Designing a minibinder against nucleoside 2-deoxyribosyltransferase

A phenylalanine set among aspartates marks one helix of this site on a bacterial nucleoside 2-deoxyribosyltransferase, our target for a helical binder of 78 residues. Every structure and binding effect here is computed rather than measured.

Target sequence: MQLYLAARYSRRLELCKYRDELRAMGHVVQATWLDGQHQVSDTGAPLGNEGESLVEDDSSGDKAARLREKFALDDFDEVFDCDMLIAFTEPPRSAPNRGGRHVEMGIALGRGIPVVIVGSRENIFCWLPQVRYFYDWRDVKGWLERIAEDRRVPT

Starting binder: VEAHRRRLVELQAQMLAVQRAGGPGAEARIMRLFVEYLETFRQLKAAIAASGSSTLWMQFRRMRESGELDELLRRAAQ

Predicted starting complex, target first:
């Protein structure tokens, strides 16, 4: 199954581990933001995990603007094409909100792609009846294994 | 394409009905409906790709991948 993972950027290294676990289970994980290049400075240099704490300026040089455009297109395509989106959420109003993961969830919901929440119902759309909620990552893995078992069983 | 969309709507409605009714076996029934939803959605994506029926985003992506967008932008800059 092709999966997209949405989370705040500061959790990138944690999500890389989850990506590796999902790949070991036989899934395709297409979420290139995990490579650490999708957040750039105003001059186009990649920001590390510290980038979450930096105040971003929406005025950018041409290089940074073109890179951000490319990464936005990549992120949109990856969400648009996935079979399922897994959103790793935060408690409501618990952190500065750049908004990207919420837009990604909205693209999936609008397209009819199954959306799964891990954590808290961070915004009102997490309460939609079609959205699946799990308390922690282990429960999601167990659920994905049961899906894989049911798909292998002839009916 | 439209048959797949109708089936996806039916499956989602059935899953919601089972979820709200609850009771013994509800989770197993939702799992089976969800597995069918996943398969039907993949069939829909394949049918859209085969039919040329596509969303605006899919059309724009095709222009990007084919080089047509670059050609259009080059002409507009003249």
């Amino acid at each position: 199954m092709q999966l997209y993972l949405a989370a705040r950027y500061s959790r990138r290294l944690e999500l890389c581990k989850y990506r590796d676990e999902l790949r070991a289970m036989g899934h395709v994980v297409q979420a290139t933001w995990l490579d650490g290049q999708h957040q750039v400075s105003d001059t186009g240099a990649p920001l590390g995990n510290e980038g979450e704490s930096l105040v971003e300026d929406d005025s950018s040089g041409d290089k940074a603007a073109r890179l951000r455009e490319k990464f936005a297109l990549d992120d949109f395509d990856e969400v648009f094409d996935c079979d399922m989106l897994i959103a790793f959420t935060e408690p409501p109003r618990s952190a500065p909100n750049r908004g990207g993961r919420h837009v990604e969830m909205g693209i999936a919901l609008g397209r009819g792609i199954p959306v799964v929440i891990v954590g808290s119902r961070e915004n009102i759309f997490c309460w939609l009846p079609q959205v699946r909620y799990f308390y922690d990552w282990r429960d999601v893995k167990g659920w994905l294994e049961r899906i894989a078992e049911d798909r292998r069983v002839p009916t | 394409v439209e048959a797949h969309r109708r089936r996806l709507v039916e499956l989602q409605a059935q899953m919601l009905a089972v979820q709200r009714a609850g009771g013994p076996g509800a989770e197993a029934r939702i799992m089976r409906l969800f597995v069918e939803y996943l398969e039907t959605f993949r069939q829909l994506k394949a049918a859209i790709a085969a039919s040329g029926s596509s969303t605006l985003w899919m059309q724009f992506r095709r222009m990007r991948e084919s080089g047509e967008l670059d050609e259009l932008l080059r002409r507009a800059a003249q």

Each mutant carries substitutions in the binder and is compared with the parent, the best design so far.

The binder's Phe34, on helix 2, nestles against target Met84, Pro114, Arg132, Trp143 and Ile147. Its Trp57, on helix 3, covers target Leu73, Phe76 and Phe80 and hydrogen-bonds to Asp77. Do F34Q and W57L give the target a stronger partner? No, a weaker one is predicted. No reliable pose emerges, and losing either aromatic side chain could be responsible.

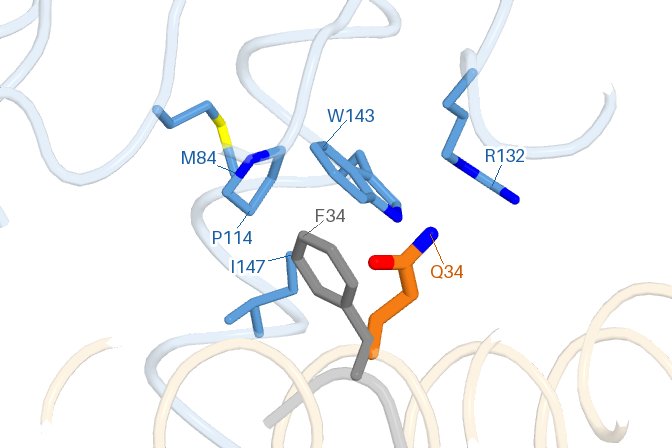
F34Q near target Met84, Pro114 and Trp143, with the old side chain gray, the new one orange and target residues blue. Here and below, any dashes link polar atoms that lie close in one sampled model; the description keeps to bonds found in a majority of the models.

Gln19, on binder helix 1, only grazes target Pro129. How would Q19R change the interaction? It is predicted to strengthen it, and this mutant becomes the parent. Arginine rests on Pro129 and hydrogen-bonds to the target backbone at Trp127 and Leu128, probably helped by its greater reach.

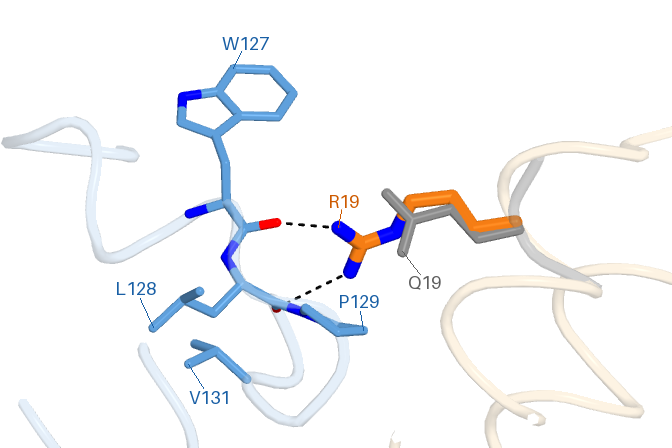
Q19R near target Trp127, Leu128 and Pro129, with the old binder laid onto the new pose.

Nearby, binder Gln12 brushes target Pro129 and Gln130, while binder Leu16 leans on Pro129. Is Q12L with L16M an upgrade or a downgrade? A predicted upgrade, and both are kept. Leu12 settles against both target residues and Met16 retains the proline contact. Closer nonpolar packing may explain the pair's gain.

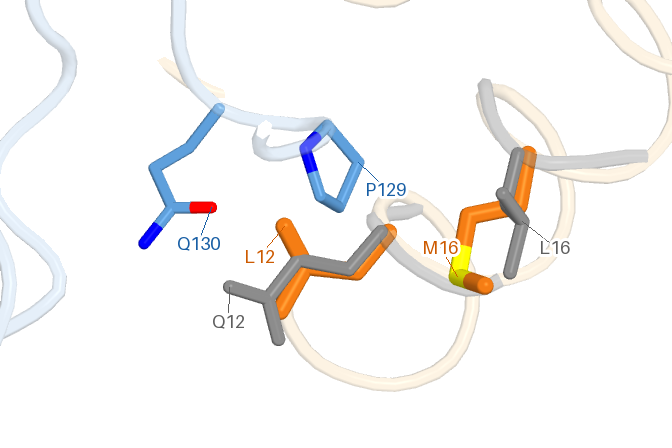
Q12L and L16M beside target Pro129 and Gln130.

Binder Leu38 touches target Met1, Asp83, Met84 and Pro114, while binder Thr55 skims target Phe80 and binder Phe60 meets target Leu73. What would you expect L38Q, T55I and F60Y to do to binding? Probably weaken it greatly, according to the prediction. The mutant has no dependable pose, though a polar amide in leucine's largely nonpolar surroundings is a plausible cause.

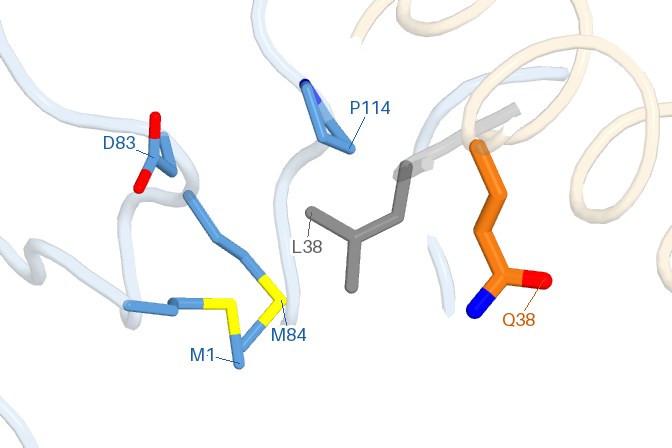
L38Q laid onto the earlier pose, near target Met1, Asp83, Met84 and Pro114.

Binder Tyr37 hydrogen-bonds to the backbone of target Gly112 and lies against Pro114 and Gln130. Binder Lys45 bonds to the backbone of target Asp81 and pairs with Asp83. Is binding lost with Y37L and K45V? Yes, predicted binding declines sharply. The pose is uncertain, but neither new side chain can supply those polar bonds.

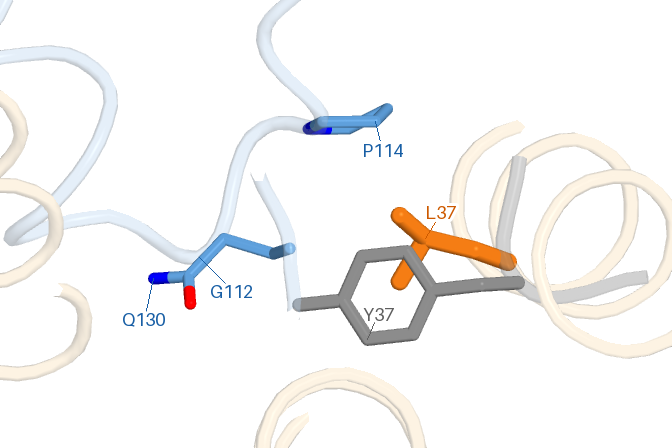
Y37L laid onto the earlier pose, near target Gly112, Pro114 and Gln130.

Binder Arg61 touches target Asp77 and forms a salt bridge with Asp81, while the binder's own Ala49 and Leu73 make no lasting contact. Would a mutant with A49E, R61K and L73R bind less well? No, about as well in the model, and the parent stays. Lysine preserves the charge and contacts, and the other two remain off the interface.

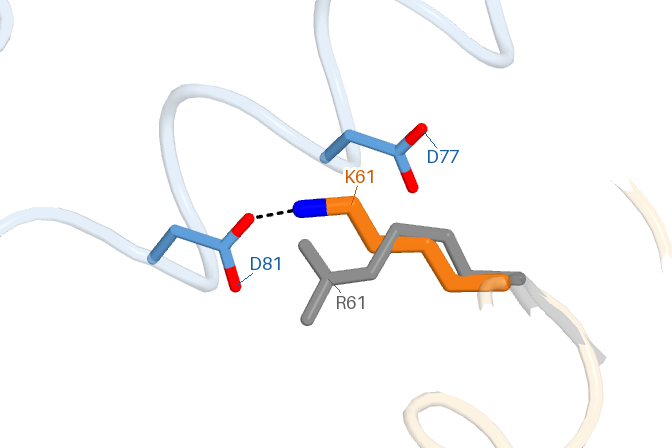
R61K beside target Asp77 and Asp81.

Binder Met31 lies against target Arg132, Phe134 and Trp143, and binder Met58 against target Phe80. Do M31D and M58Q make a stronger partner? Yes, a stronger one is predicted, and both carry forward. Asp31 forms a salt bridge with Arg132 and a hydrogen bond with Trp143, while Gln58 stays on Phe80. The new polar bonds may help, though neither substitution is tested alone.

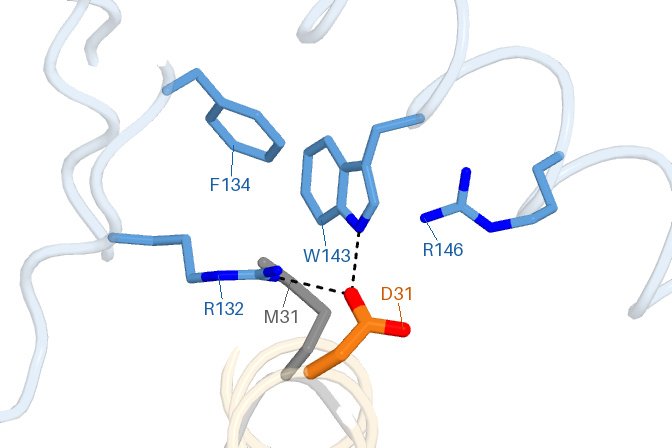
M31D among target Arg132, Phe134, Trp143 and Arg146.

Binder Leu12 contacts target Pro129 and Gln130; binder Leu38, target Met1, Met84 and Pro114; and binder Phe41, the target loop from Gly112 to Pro114. How would L12F, L38Q and F41W change the interaction? They would weaken it greatly, the model says. Phe12 keeps its neighbors and Trp41 gains some, but Gln38 leaves Met84 and bonds to target Arg151. More contacts need not mean a better fit, and suspicion again falls on L38Q, without proof.

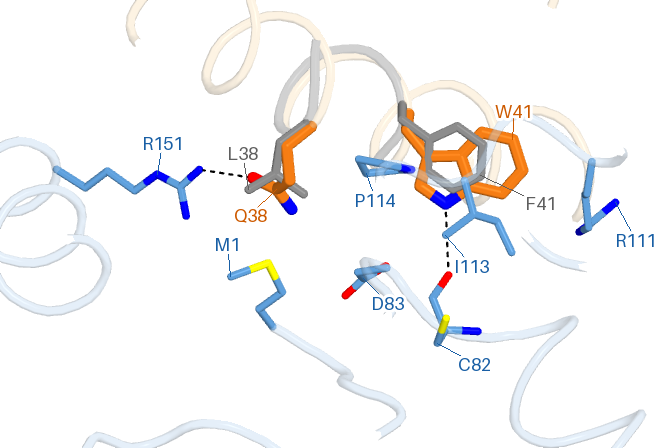
F41W and L38Q near target Met1, Cys82, Pro114 and Arg151.

Binder Arg61 now bridges both target Asp77 and Asp81. Is R61K alone an upgrade or a downgrade? Neither; it is a predicted sideways move, so arginine stays. Lysine keeps only the Asp81 salt bridge, which appears to be enough.

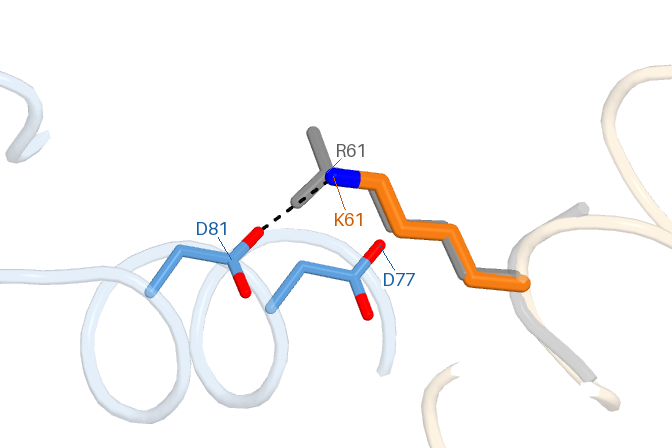
R61K with target Asp77 and Asp81.

Binder Asp31 bonds to target Arg132 and Trp143, and binder Trp57 still spans target Leu73, Phe76, Asp77 and Phe80. What should D31E and W57R do to binding? Most likely weaken it severely, by the prediction. Glu31 pairs with target Arg132 and Arg146, and Arg57 with Asp77. These salt bridges may be poor compensation for a broad ring on a nonpolar patch.

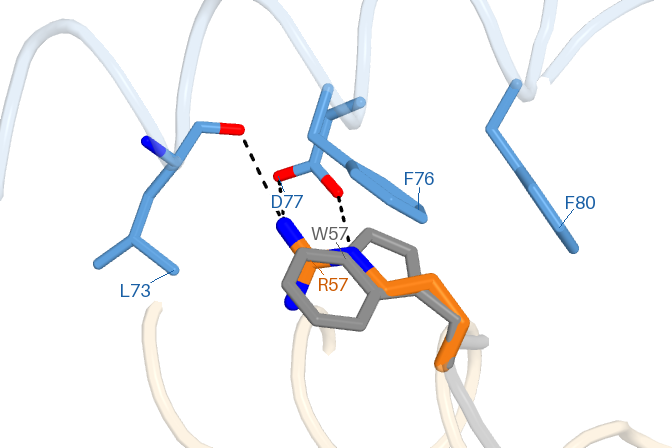
W57R near target Leu73, Phe76, Asp77 and Phe80.

Binder Leu12 sits on target Pro129 and Gln130, and binder Phe34 among target Met84, Pro114, Val116, Arg132 and Trp143. Is binding lost with L12I and F34L? Yes, computed binding falls steeply. Ile12 hardly reaches Gln130, and Leu34 retains only Arg132, suggesting that shape matters as well as hydrophobicity.

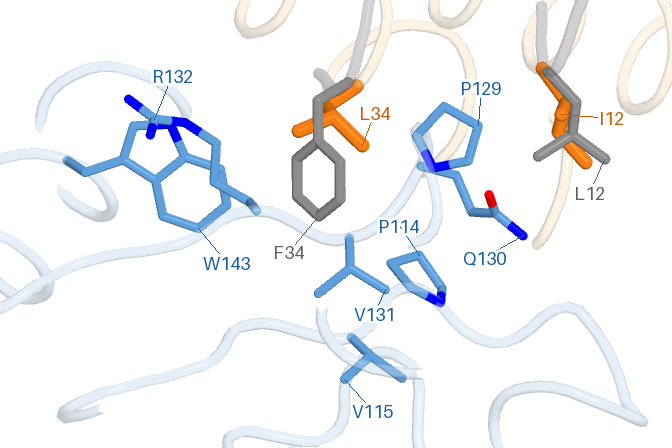
F34L and L12I near target Pro114, Pro129, Gln130, Arg132 and Trp143.

Binder Asp31 pairs with target Arg132, binder Arg42 pairs with target Asp83 and touches Met1, and binder Phe60 rests on target Leu73. Would a mutant with D31Q, R42N and F60D bind less well? Yes, far less well in the prediction. Gln31 and Asn42 stay in contact but lose their salt bridges, and Asp60 has no steady partner. Any of these losses could contribute.

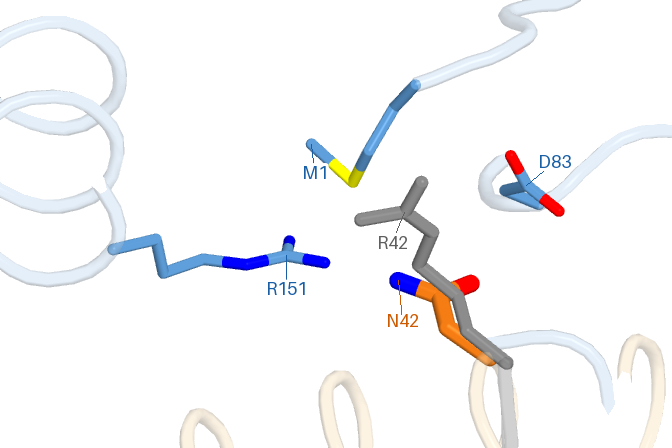
R42N near target Met1, Asp83 and Arg151.

Return to binder Trp57, with its hydrogen bond to target Asp77 and its ring over Leu73, Phe76 and Phe80. Does W57Y offer the target a stronger partner? No, a weaker one is predicted. Tyrosine keeps the bond and both phenylalanine contacts but misses Leu73, so the larger ring system seems to matter.

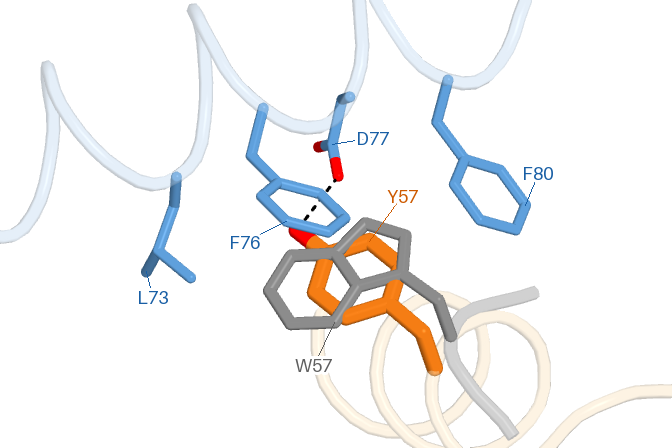
W57Y near target Leu73, Phe76, Asp77 and Phe80.

Binder Phe41 lines target Gly112, Ile113 and Pro114, while binder Arg61 pairs with target Asp77 and Asp81. How would F41L with R61K change the interaction? It would weaken it greatly in the model, leaving no trustworthy pose. Since R61K alone is neutral, F41L is the likely cause, perhaps because leucine covers too little of the loop.

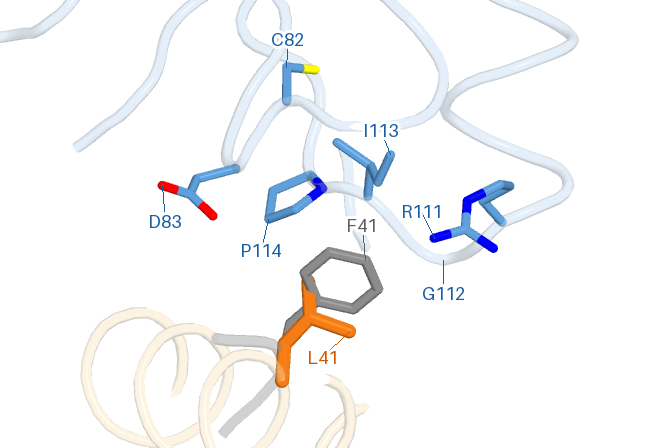
F41L near target Arg111, Gly112, Ile113 and Pro114.

Binder Ile30 just brushes target Arg132, binder Glu39 pairs with target Arg151, and binder Ile48 has no stable contact. Are I30E, E39M and I48E together an upgrade or a downgrade? A predicted upgrade, and all three join the parent. Met39 lies against Val153 and Pro154 in the target's tail, Glu48 pairs with target Arg111, and Glu30 has no steady partner. Both the packing and the new charge pair may help.

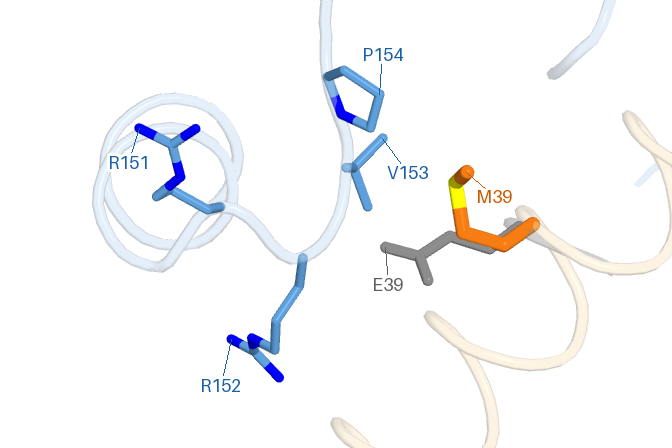
E39M beside target Arg151, Arg152, Val153 and Pro154.

Binder Arg19 now bonds to the target backbone at Leu128, Pro129 and Val131, while binder Arg64 touches target Leu73 and pairs with Asp77. What would you expect of R19Q with R64K? Probably weaker binding, as modelled. Gln19 bonds only to Pro129, and Lys64 loses Leu73. Shorter reach at either position could explain it.

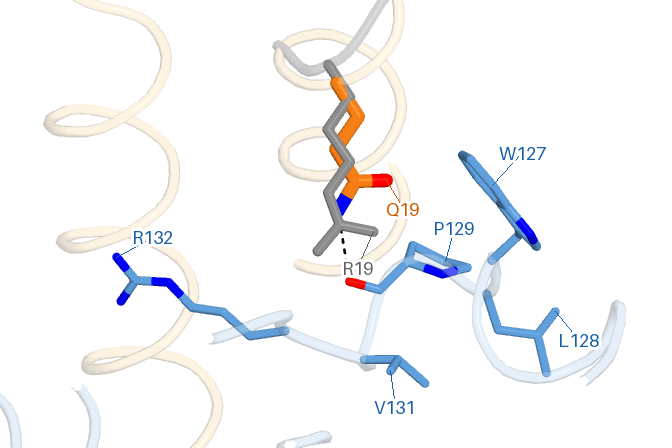
R19Q near target Leu128, Pro129 and Val131.

Binder Met16 rests on target Pro129, and binder Trp57 on the target patch around Phe76 and Phe80. Is binding lost with M16E and W57R? Yes, predicted binding drops heavily. Glu16 scarcely meets the proline, and Arg57 keeps only target Leu73 and Phe76. Charged groups probably suit these nonpolar surfaces poorly.

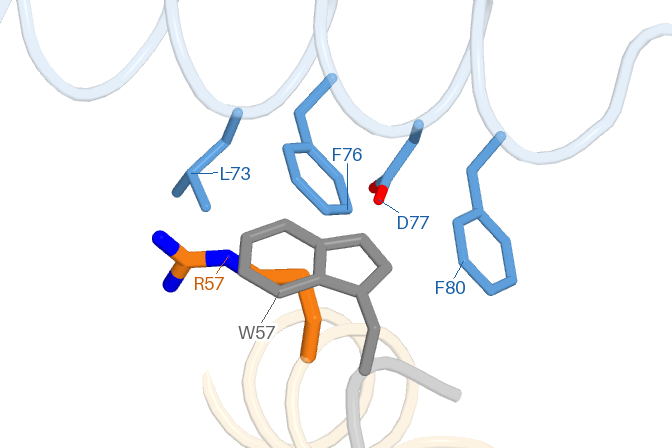
W57R with target Leu73, Phe76, Asp77 and Phe80.

Binder Arg64 still contacts target Leu73 and Asp77. Would a mutant with R64K alone bind less well? Yes, less well by the prediction, so arginine stays. Lysine keeps the salt bridge but loses Leu73, suggesting that charge is only part of the job here. This also means the earlier decline cannot be pinned on R19Q.

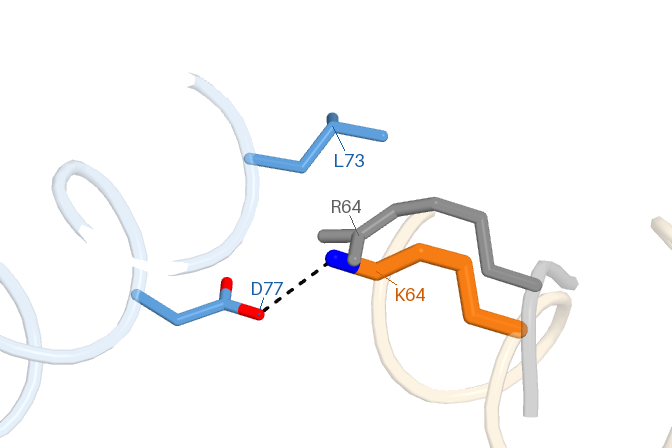
R64K beside target Leu73 and Asp77.

The best design combines Q12L, L16M, Q19R, I30E, M31D, E39M, I48E and M58Q. It is predicted to bind far better than the starting binder, with a confidently modelled interface.

Final sequence: VEAHRRRLVELLAQMMAVRRAGGPGAEAREDRLFVEYLMTFRQLKAAEAASGSSTLWQQFRRMRESGELDELLRRAAQ

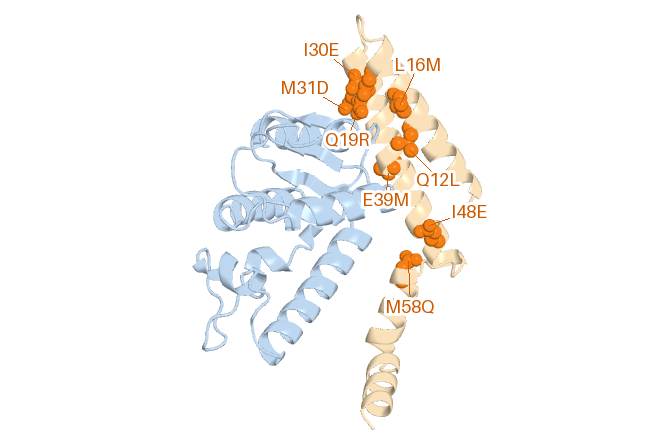
The final complex, with the target pale blue, the binder pale orange and side chains that differ from the start as orange spheres.

For this target, the predictions favor a binder with an aromatic and nonpolar core of Phe34, Tyr37, Leu38 and Phe41 around target Pro114, plus Trp57 over target Leu73, Phe76 and Phe80. On helix 1, they favor nonpolar Leu12 and Met16 beside Arg19, which reaches the target backbone. On helix 2, they favor Met39 against the target's tail.

Around that core, they favor complementary charges: binder Asp31 and Glu48 facing target arginines, and binder Arg42, Lys45, Arg61 and Arg64 facing target aspartates. Lysine serves at binder position 61 but falls short at 64. Single substitutions support Arg19, Trp57 and Arg64 most directly, while the other preferences rest on grouped changes. The predictions argue against shrinking the core aromatics, making position 38 polar, or trading nonpolar packing for charge at positions 16, 57 and 60.